Nanobody edits against a Halomonas PEGA domain-containing protein

The target is a PEGA domain-containing protein from Halomonas, possibly a single domain of it.

Target sequence: MDQYLKVVFPTRRLVWIDGVAAAWTNRVFQVETGHHIVTLGPSMKNFEPDHFDLHVTGTLPTAPLIIEFTRRDTDA

Starting nanobody, numbered sequentially: QVQLVESGGGSVQAGGSLRLSCAASGYISSIIVMGWFRQAPGKEREGVAALITATRLTYYADSVKGRFTVSLDNAKNTVYLQMNSLKPEDTALYYCAAMDPDSKDGDWDTGWDYWGQGTQVTVSA

Folding the sequences together gives this model.
């Protein structure tokens, strides 16, 4: 069963779902109902938290689950 | 380690169509996104379209939605940009680009690891 998720971040950035690059931030995208691990990269760099462990259910395209990563500025 | 070679550029009148190709070679198993950028003289480079290889999810700039289509042929390791209903404002040097997760974050502005040399598209009124 399809669910809808939106990941908020200050820039457009790849969203990783269950270890796979799957979507872009700031846009609604589909996932299946159930547990998902969501992060913005294979390693933690300039965002927090490190990941979300979500149970995604009860969403609509017009009412997605919204989660937010914040920018964690690190010097190069 | 990855080479990208664009082709298919040329001159066309407004309303016409072109199909750009970008052949990837080398260590291509690490590529997770392929995309197209363009730059017109005196303007900043802008993203046009992209495709996430694992899911085939596509992205389009608002200025090209409904007119341009990005697609991937896995067998040929080639991404295409079909450009229909071309306008003079589409005139630009078009670049293929790819993301590899190992060296940069996946940020649209900074995360593109590999770039082609570009192919010119000219649309006359």

All structures and binding effects described here are computed predictions, not experimental findings.

The first design carries p.Ile32Val in CDR1, where the binder's isoleucine rests against target Leu14 and Trp16. Its predicted hold on the target is tighter, and it becomes the current lead. Val32 meets target Ala21 instead, and binder Asp107 gains a salt bridge to target Arg71. The shorter side chain may let the binder settle more comfortably.

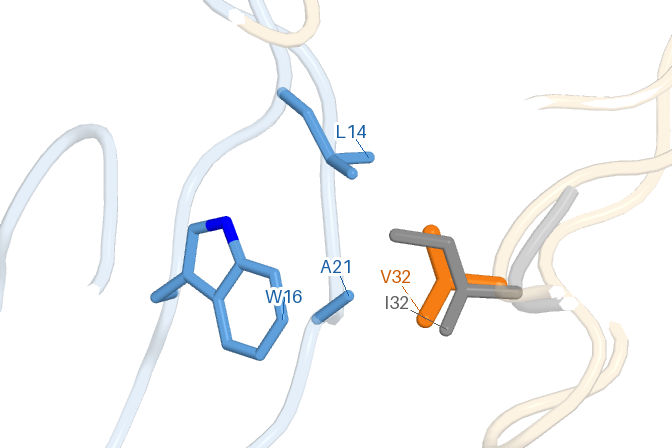
The p.Ile32Val edit near target Leu14, Trp16 and Ala21, with the old side chain gray, the new one orange and target residues blue. In every panel, a dashed line is a polar contact in that particular model; the text follows the consensus of the predictions, so the two can differ.

In p.Leu57Ile + p.Gly106Pro, the CDR2 leucine being replaced touches target Ala23, and the CDR3 glycine forms a backbone hydrogen bond with target Leu14. Binding is expected to weaken. Ile57 shifts to target Ala22, while Pro106 keeps the bond and adds contact with Leu14 and Trp16. Binder Val32 moves from Ala21 to Leu14. Proline may strain the loop, but either edit could be responsible.

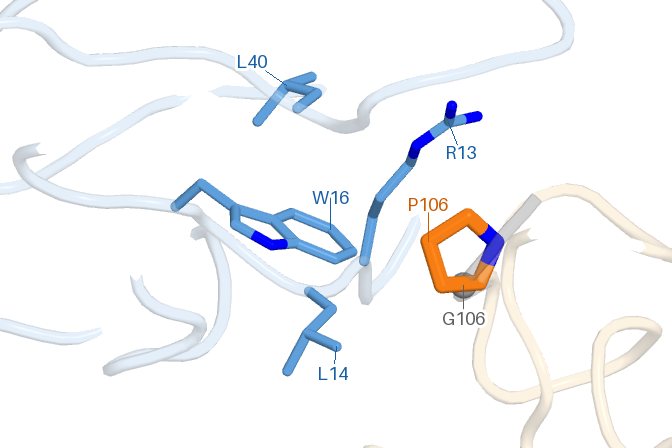
The p.Gly106Pro edit with target Arg13, Leu14, Trp16 and Leu40.

The design p.Val33Pro + p.Ile52Leu + p.Tyr59Arg + p.Gly106Arg spans all three CDRs. Val33 and Ile52 both contact target Leu14 and Trp24, and Ile52 also covers Ala21 to Ala23. Tyr59 hydrogen-bonds to target Arg12 and lies against Arg27, while Gly106 makes its backbone bond. Versus the current lead, predicted binding is far worse. No reliable docked arrangement emerges. Reshaping the hydrophobic contacts and bringing positive charge toward target arginines are both plausible causes.

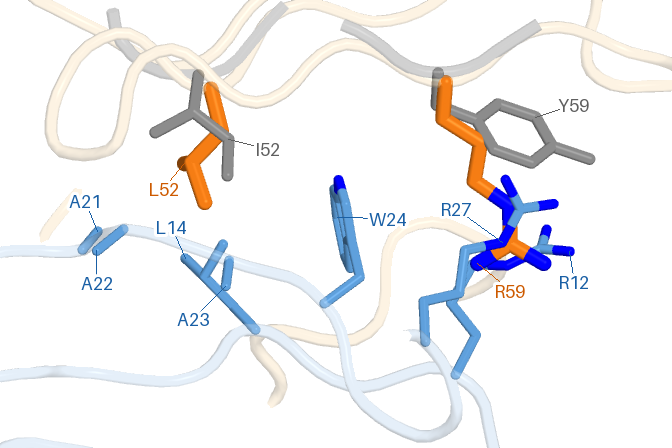
The p.Ile52Leu and p.Tyr59Arg edits laid onto the earlier pose, with target Arg12, Leu14, Ala21 to Trp24 and Arg27.

With p.Ala54Tyr + p.Trp108Glu, the edits fall on a CDR2 alanine that grazes target Val20 and Ala21, and a CDR3 tryptophan that lies against target Arg12 and Trp24 and bonds to the Arg12 backbone. The pair is predicted to strongly disfavor complex formation. The binder's placement becomes uncertain. Glutamate probably cannot replace the broad aromatic surface, although the bulkier Tyr54 may also interfere.

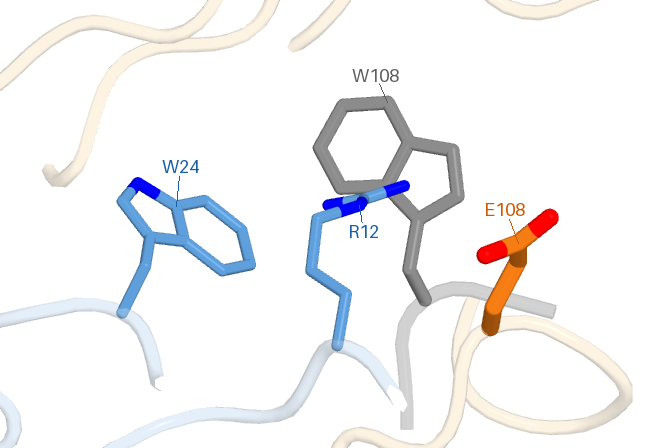
The p.Trp108Glu edit with target Arg12 and Trp24.

The edit p.Asp107Tyr replaces a CDR3 aspartate that hydrogen-bonds to target Thr11 and pairs with Arg71. The modelled grip is much looser. Tyr107 hydrogen-bonds to target Arg13 and Asn46 instead, and binder Asp105 loses its close fit against Arg13 while gaining a bond to the Met44 backbone. A small acid probably suits this arginine-rich patch better than a large neutral ring.

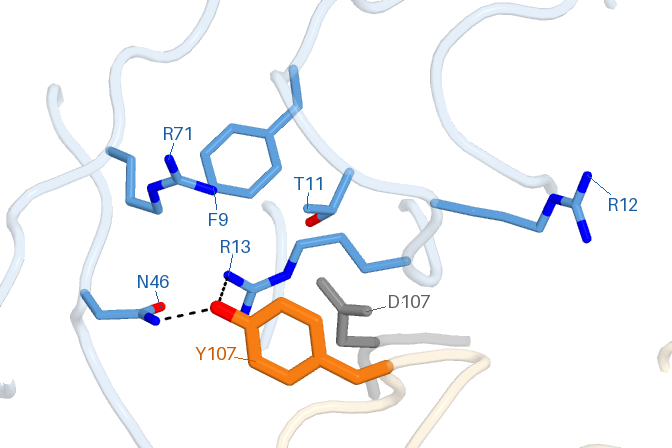
The p.Asp107Tyr edit with target Thr11, Arg13, Asn46 and Arg71.

In p.Tyr59Met + p.Asp113Thr, the CDR2 tyrosine gives up its place against target Arg12 and Arg27, while the CDR3 aspartate has no lasting target contact. The predicted interaction strengthens, making this the current lead. Met59 lacks the hydrogen bond to Arg12 but touches both arginines and also reaches target Trp24. Its flexible, nonpolar chain may fit better there, though a contribution from Thr113 cannot be excluded.

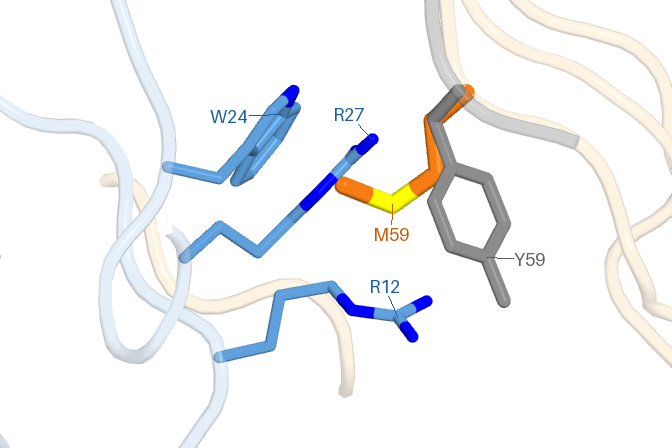
The p.Tyr59Met edit with target Arg12, Trp24 and Arg27.

The design p.Lys104Glu + p.Thr110Lys alters a CDR3 lysine that brushes target Met44 and a threonine with no consistent target contact. It is predicted to bind worse than the current lead. Glu104 sits more firmly against Met44, Lys110 stays unengaged, and binder Met99 and Asp105 gain contacts with target Leu14 and Arg13, respectively. However, binder Ile52 leaves Ala21 and the Asp107 salt bridge to Arg71 disappears, losses that may outweigh the gains.

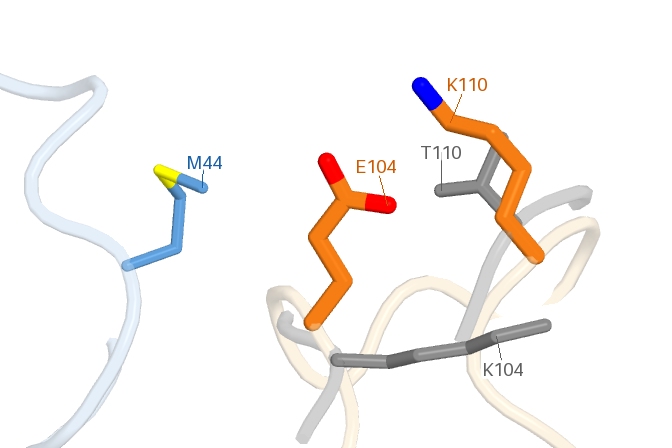
The p.Lys104Glu and p.Thr110Lys edits with target Met44.

The edit p.Met99Leu exchanges a CDR3 methionine that leans on target Trp24. The model indicates that it strongly disfavors complex formation. Leu99 contacts target Leu14 instead, binder Ala50 meets Trp24, and the salt bridge to Arg71 is lost. In this loop context, branched leucine may lack the reach of methionine.

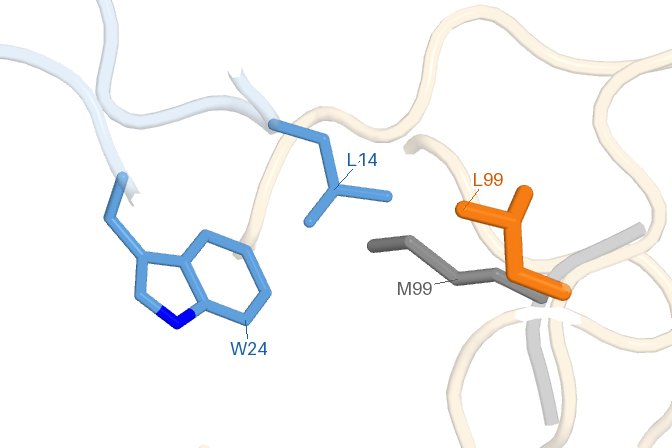
The p.Met99Leu edit with target Leu14 and Trp24.

In p.Met99His + p.Gly106Pro, the same methionine is replaced along with the glycine that bonds to the target Leu14 backbone. The predicted hold is much looser. His99 only skims Leu14, and Pro106 turns to target Arg13 and Met44 without the backbone bond. Binder Asp105 loses its salt bridge to Arg13 and hydrogen bond to Asn46, suggesting that the loop has been displaced.

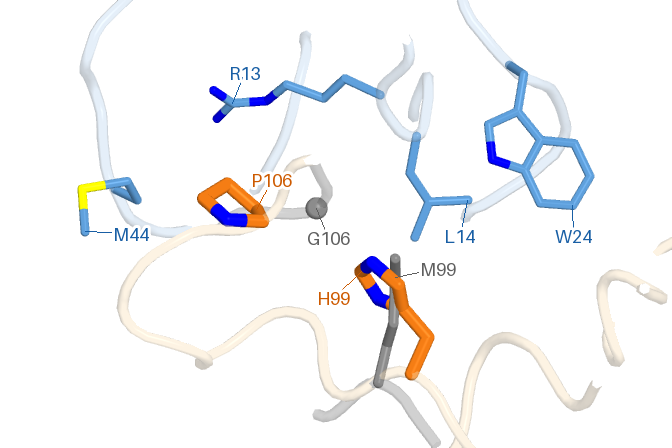
The p.Gly106Pro and p.Met99His edits with target Arg13, Leu14, Trp24 and Met44.

The design p.Arg56Gly + p.Met59Tyr + p.Met99Ile + p.Asp107Tyr changes an unengaged CDR2 arginine, both methionines touching target Trp24, and the aspartate that binds target Thr11 and Arg71. Binding is expected to weaken sharply. Tyr59 regains its bond to target Arg12 but misses Trp24, Ile99 only grazes Leu14 and Trp24, and Tyr107 bonds to Asn46 in place of the aspartate's partners. The result fits the earlier cost of Tyr107, though the other edits may add to it.

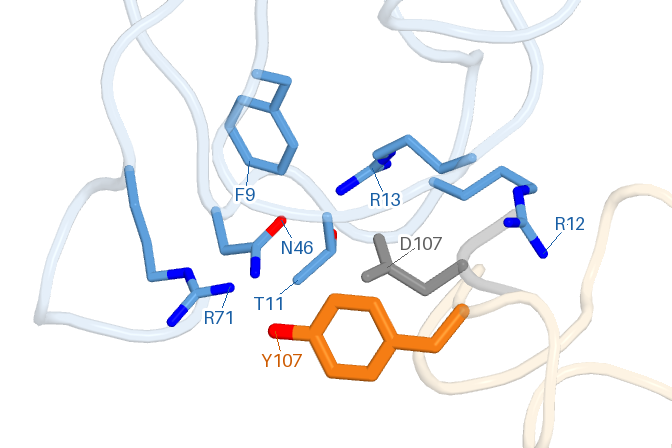
The p.Asp107Tyr edit with target Thr11, Arg13, Asn46 and Arg71.

The edit p.Gly111Asp adds a side chain at a CDR3 position with no persistent target contact. Against the current lead, modelled binding is far worse. Asp111 makes no stable contact either, yet binder Ile52 leaves target Ala21, Pro101 loses a backbone hydrogen bond to target Ser43, and Asp105 loosens against Arg13. Glycine may permit a loop shape that aspartate cannot easily adopt.

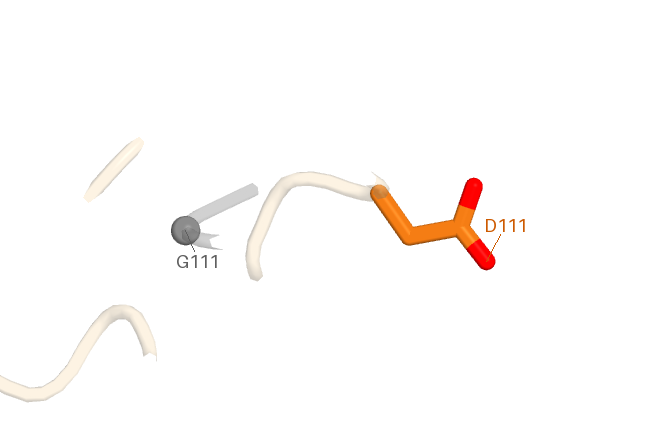
The p.Gly111Asp edit, with the old binder laid onto the new pose and no target residue close enough to draw.

The edit p.Val33Ile enlarges a CDR1 residue that touches target Leu14 and Trp24. It is predicted to strongly disfavor complex formation. Ile33 retains only Trp24, and binder Ile52 loses contact with that ring. The extra carbon appears to crowd a closely fitted hydrophobic cluster.

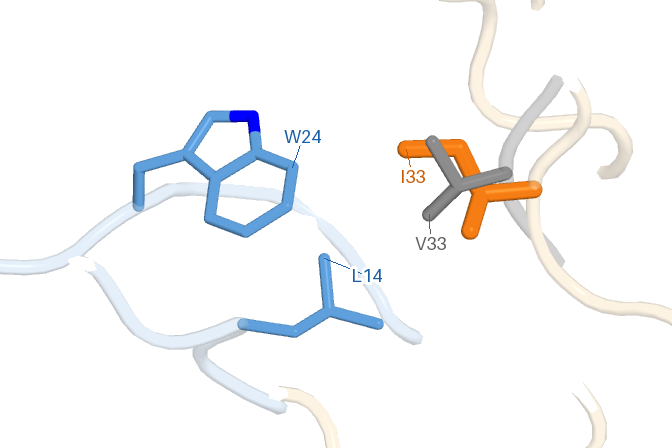
The p.Val33Ile edit with target Leu14 and Trp24.

In p.Met59Tyr + p.Asp107Tyr, the outgoing methionine touches target Arg12, Trp24 and Arg27, and the aspartate engages Thr11 and Arg71. The computed hold is much looser. Tyr59 keeps only Arg12. Tyr107 spreads over target Phe9, Thr11 and Arg13 and hydrogen-bonds to Arg13 and Asn46, but binder Asp105 loses its salt bridge to Arg13. The added surface probably fails to repay the lost charge pairing.

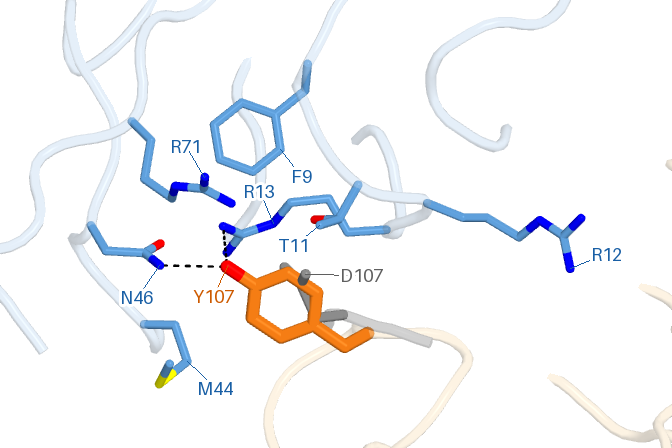
The p.Asp107Tyr edit with target Phe9, Thr11, Arg13, Asn46 and Arg71.

The edit p.Ile28Val shortens a CDR1 residue that does not regularly meet the target. Predicted binding should persist about unchanged, and the current lead is kept. Val28 is likewise unengaged, which probably explains the tolerance.

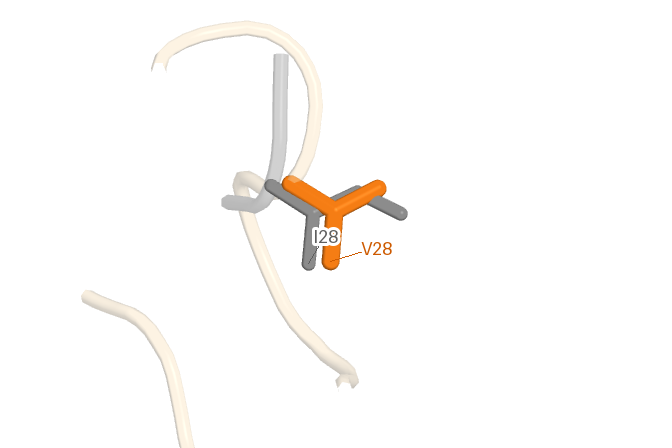
The p.Ile28Val edit, with no target residue close enough to draw.

The design p.Ser30Arg + p.Met99Leu + p.Lys104Glu + p.Thr110Lys replaces a serine in CDR1 and a threonine in CDR3, neither in sustained target contact, plus the methionine on target Trp24 and the lysine near Met44. It is predicted to bind better and becomes the current lead. Glu104 now rests on target Leu14, which Leu99 only brushes, while Arg30 and Lys110 remain unengaged. In the binder's CDR2, Ala50 meets Trp24, and Thr55 and Leu57 gain backbone-mediated hydrogen bonds to Ala22 and Trp24, though some contacts with Arg13, Ala21 and Arg27 fade. The three CDR3 edits fared poorly in earlier designs, so the gain may depend on their combination, on Arg30, or on both.

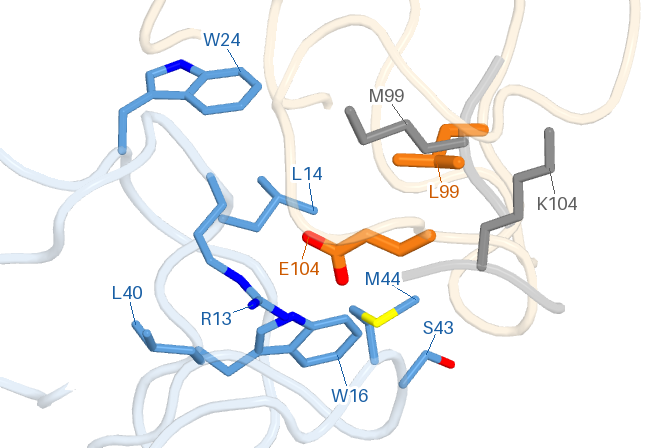
The p.Lys104Glu and p.Met99Leu edits with target Leu14, Trp16, Trp24 and Met44.

In p.Ile52Phe + p.Thr58Glu + p.Asp105Gln + p.Gly106Lys, the original Ile52 covers target Leu14 and Ala22 to Trp24, and Thr58 makes backbone hydrogen bonds to Trp24 and Arg27. Asp105 skims target Met44, and the Gly106 backbone bonds to Thr11. The model suggests that these edits strongly disfavor complex formation. No dependable binding geometry is found. Phenylalanine may overfill the hydrophobic cluster and lysine may be repelled by target arginines, but their effects are not separated.

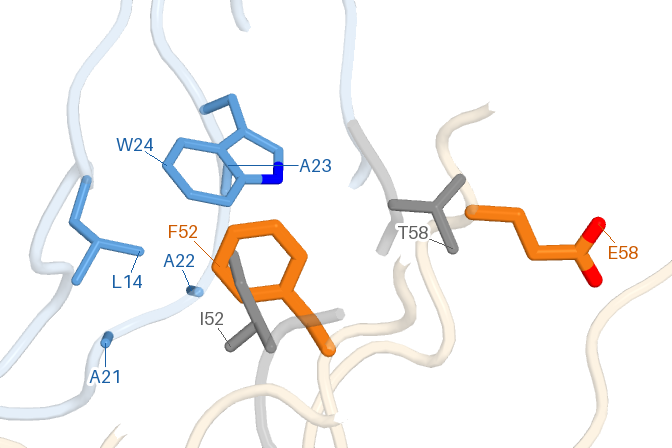
The p.Ile52Phe and p.Thr58Glu edits with target Leu14 and Ala21 to Trp24.

The best design overall carries p.Ser30Arg + p.Ile32Val + p.Tyr59Met + p.Met99Leu + p.Lys104Glu + p.Thr110Lys + p.Asp113Thr. It is predicted to bind far better than the starting nanobody, with a confidently modelled interface.

Final sequence: QVQLVESGGGSVQAGGSLRLSCAASGYISRIVVMGWFRQAPGKEREGVAALITATRLTMYADSVKGRFTVSLDNAKNTVYLQMNSLKPEDTALYYCAALDPDSEDGDWDKGWTYWGQGTQVTVSA

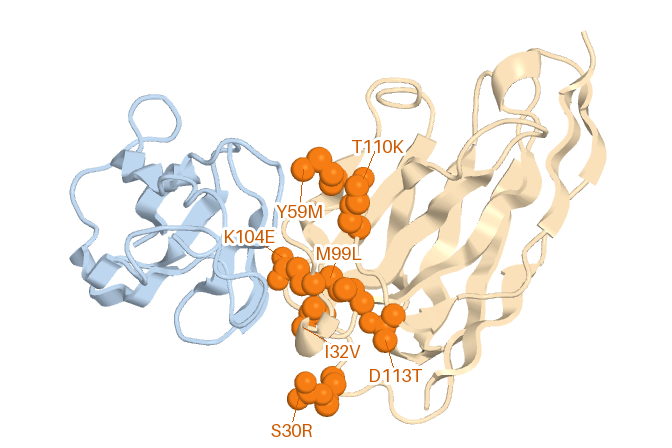
The final complex, with the target pale blue, the binder pale orange and side chains that differ from the start as orange spheres.

The predictions favor closely sized nonpolar side chains over target Leu14 and Ala21 to Trp24: valine at binder positions 32 and 33, isoleucine at 52 and methionine at 59, with Trp108 spanning target Arg12 and Trp24. Hydrogen bonds from binder Thr55, Leu57, Thr58 and CDR3, largely involving backbone atoms, secure this core, and Pro101 covers target Trp16. Near the target's arginines the models favor acids, notably Asp107 beside Thr11, while framework Asp62 pairs with Arg12 in the final complex.

The predictions argue against extra bulk at binder position 33, tyrosine at 107 and aspartate in place of Gly111. Every design replacing Ile52, Gly106 or Trp108 also fares worse, although always alongside other edits. Leu99, Glu104 and Lys110 are favored only as a set with Arg30 and should not be assumed to help individually.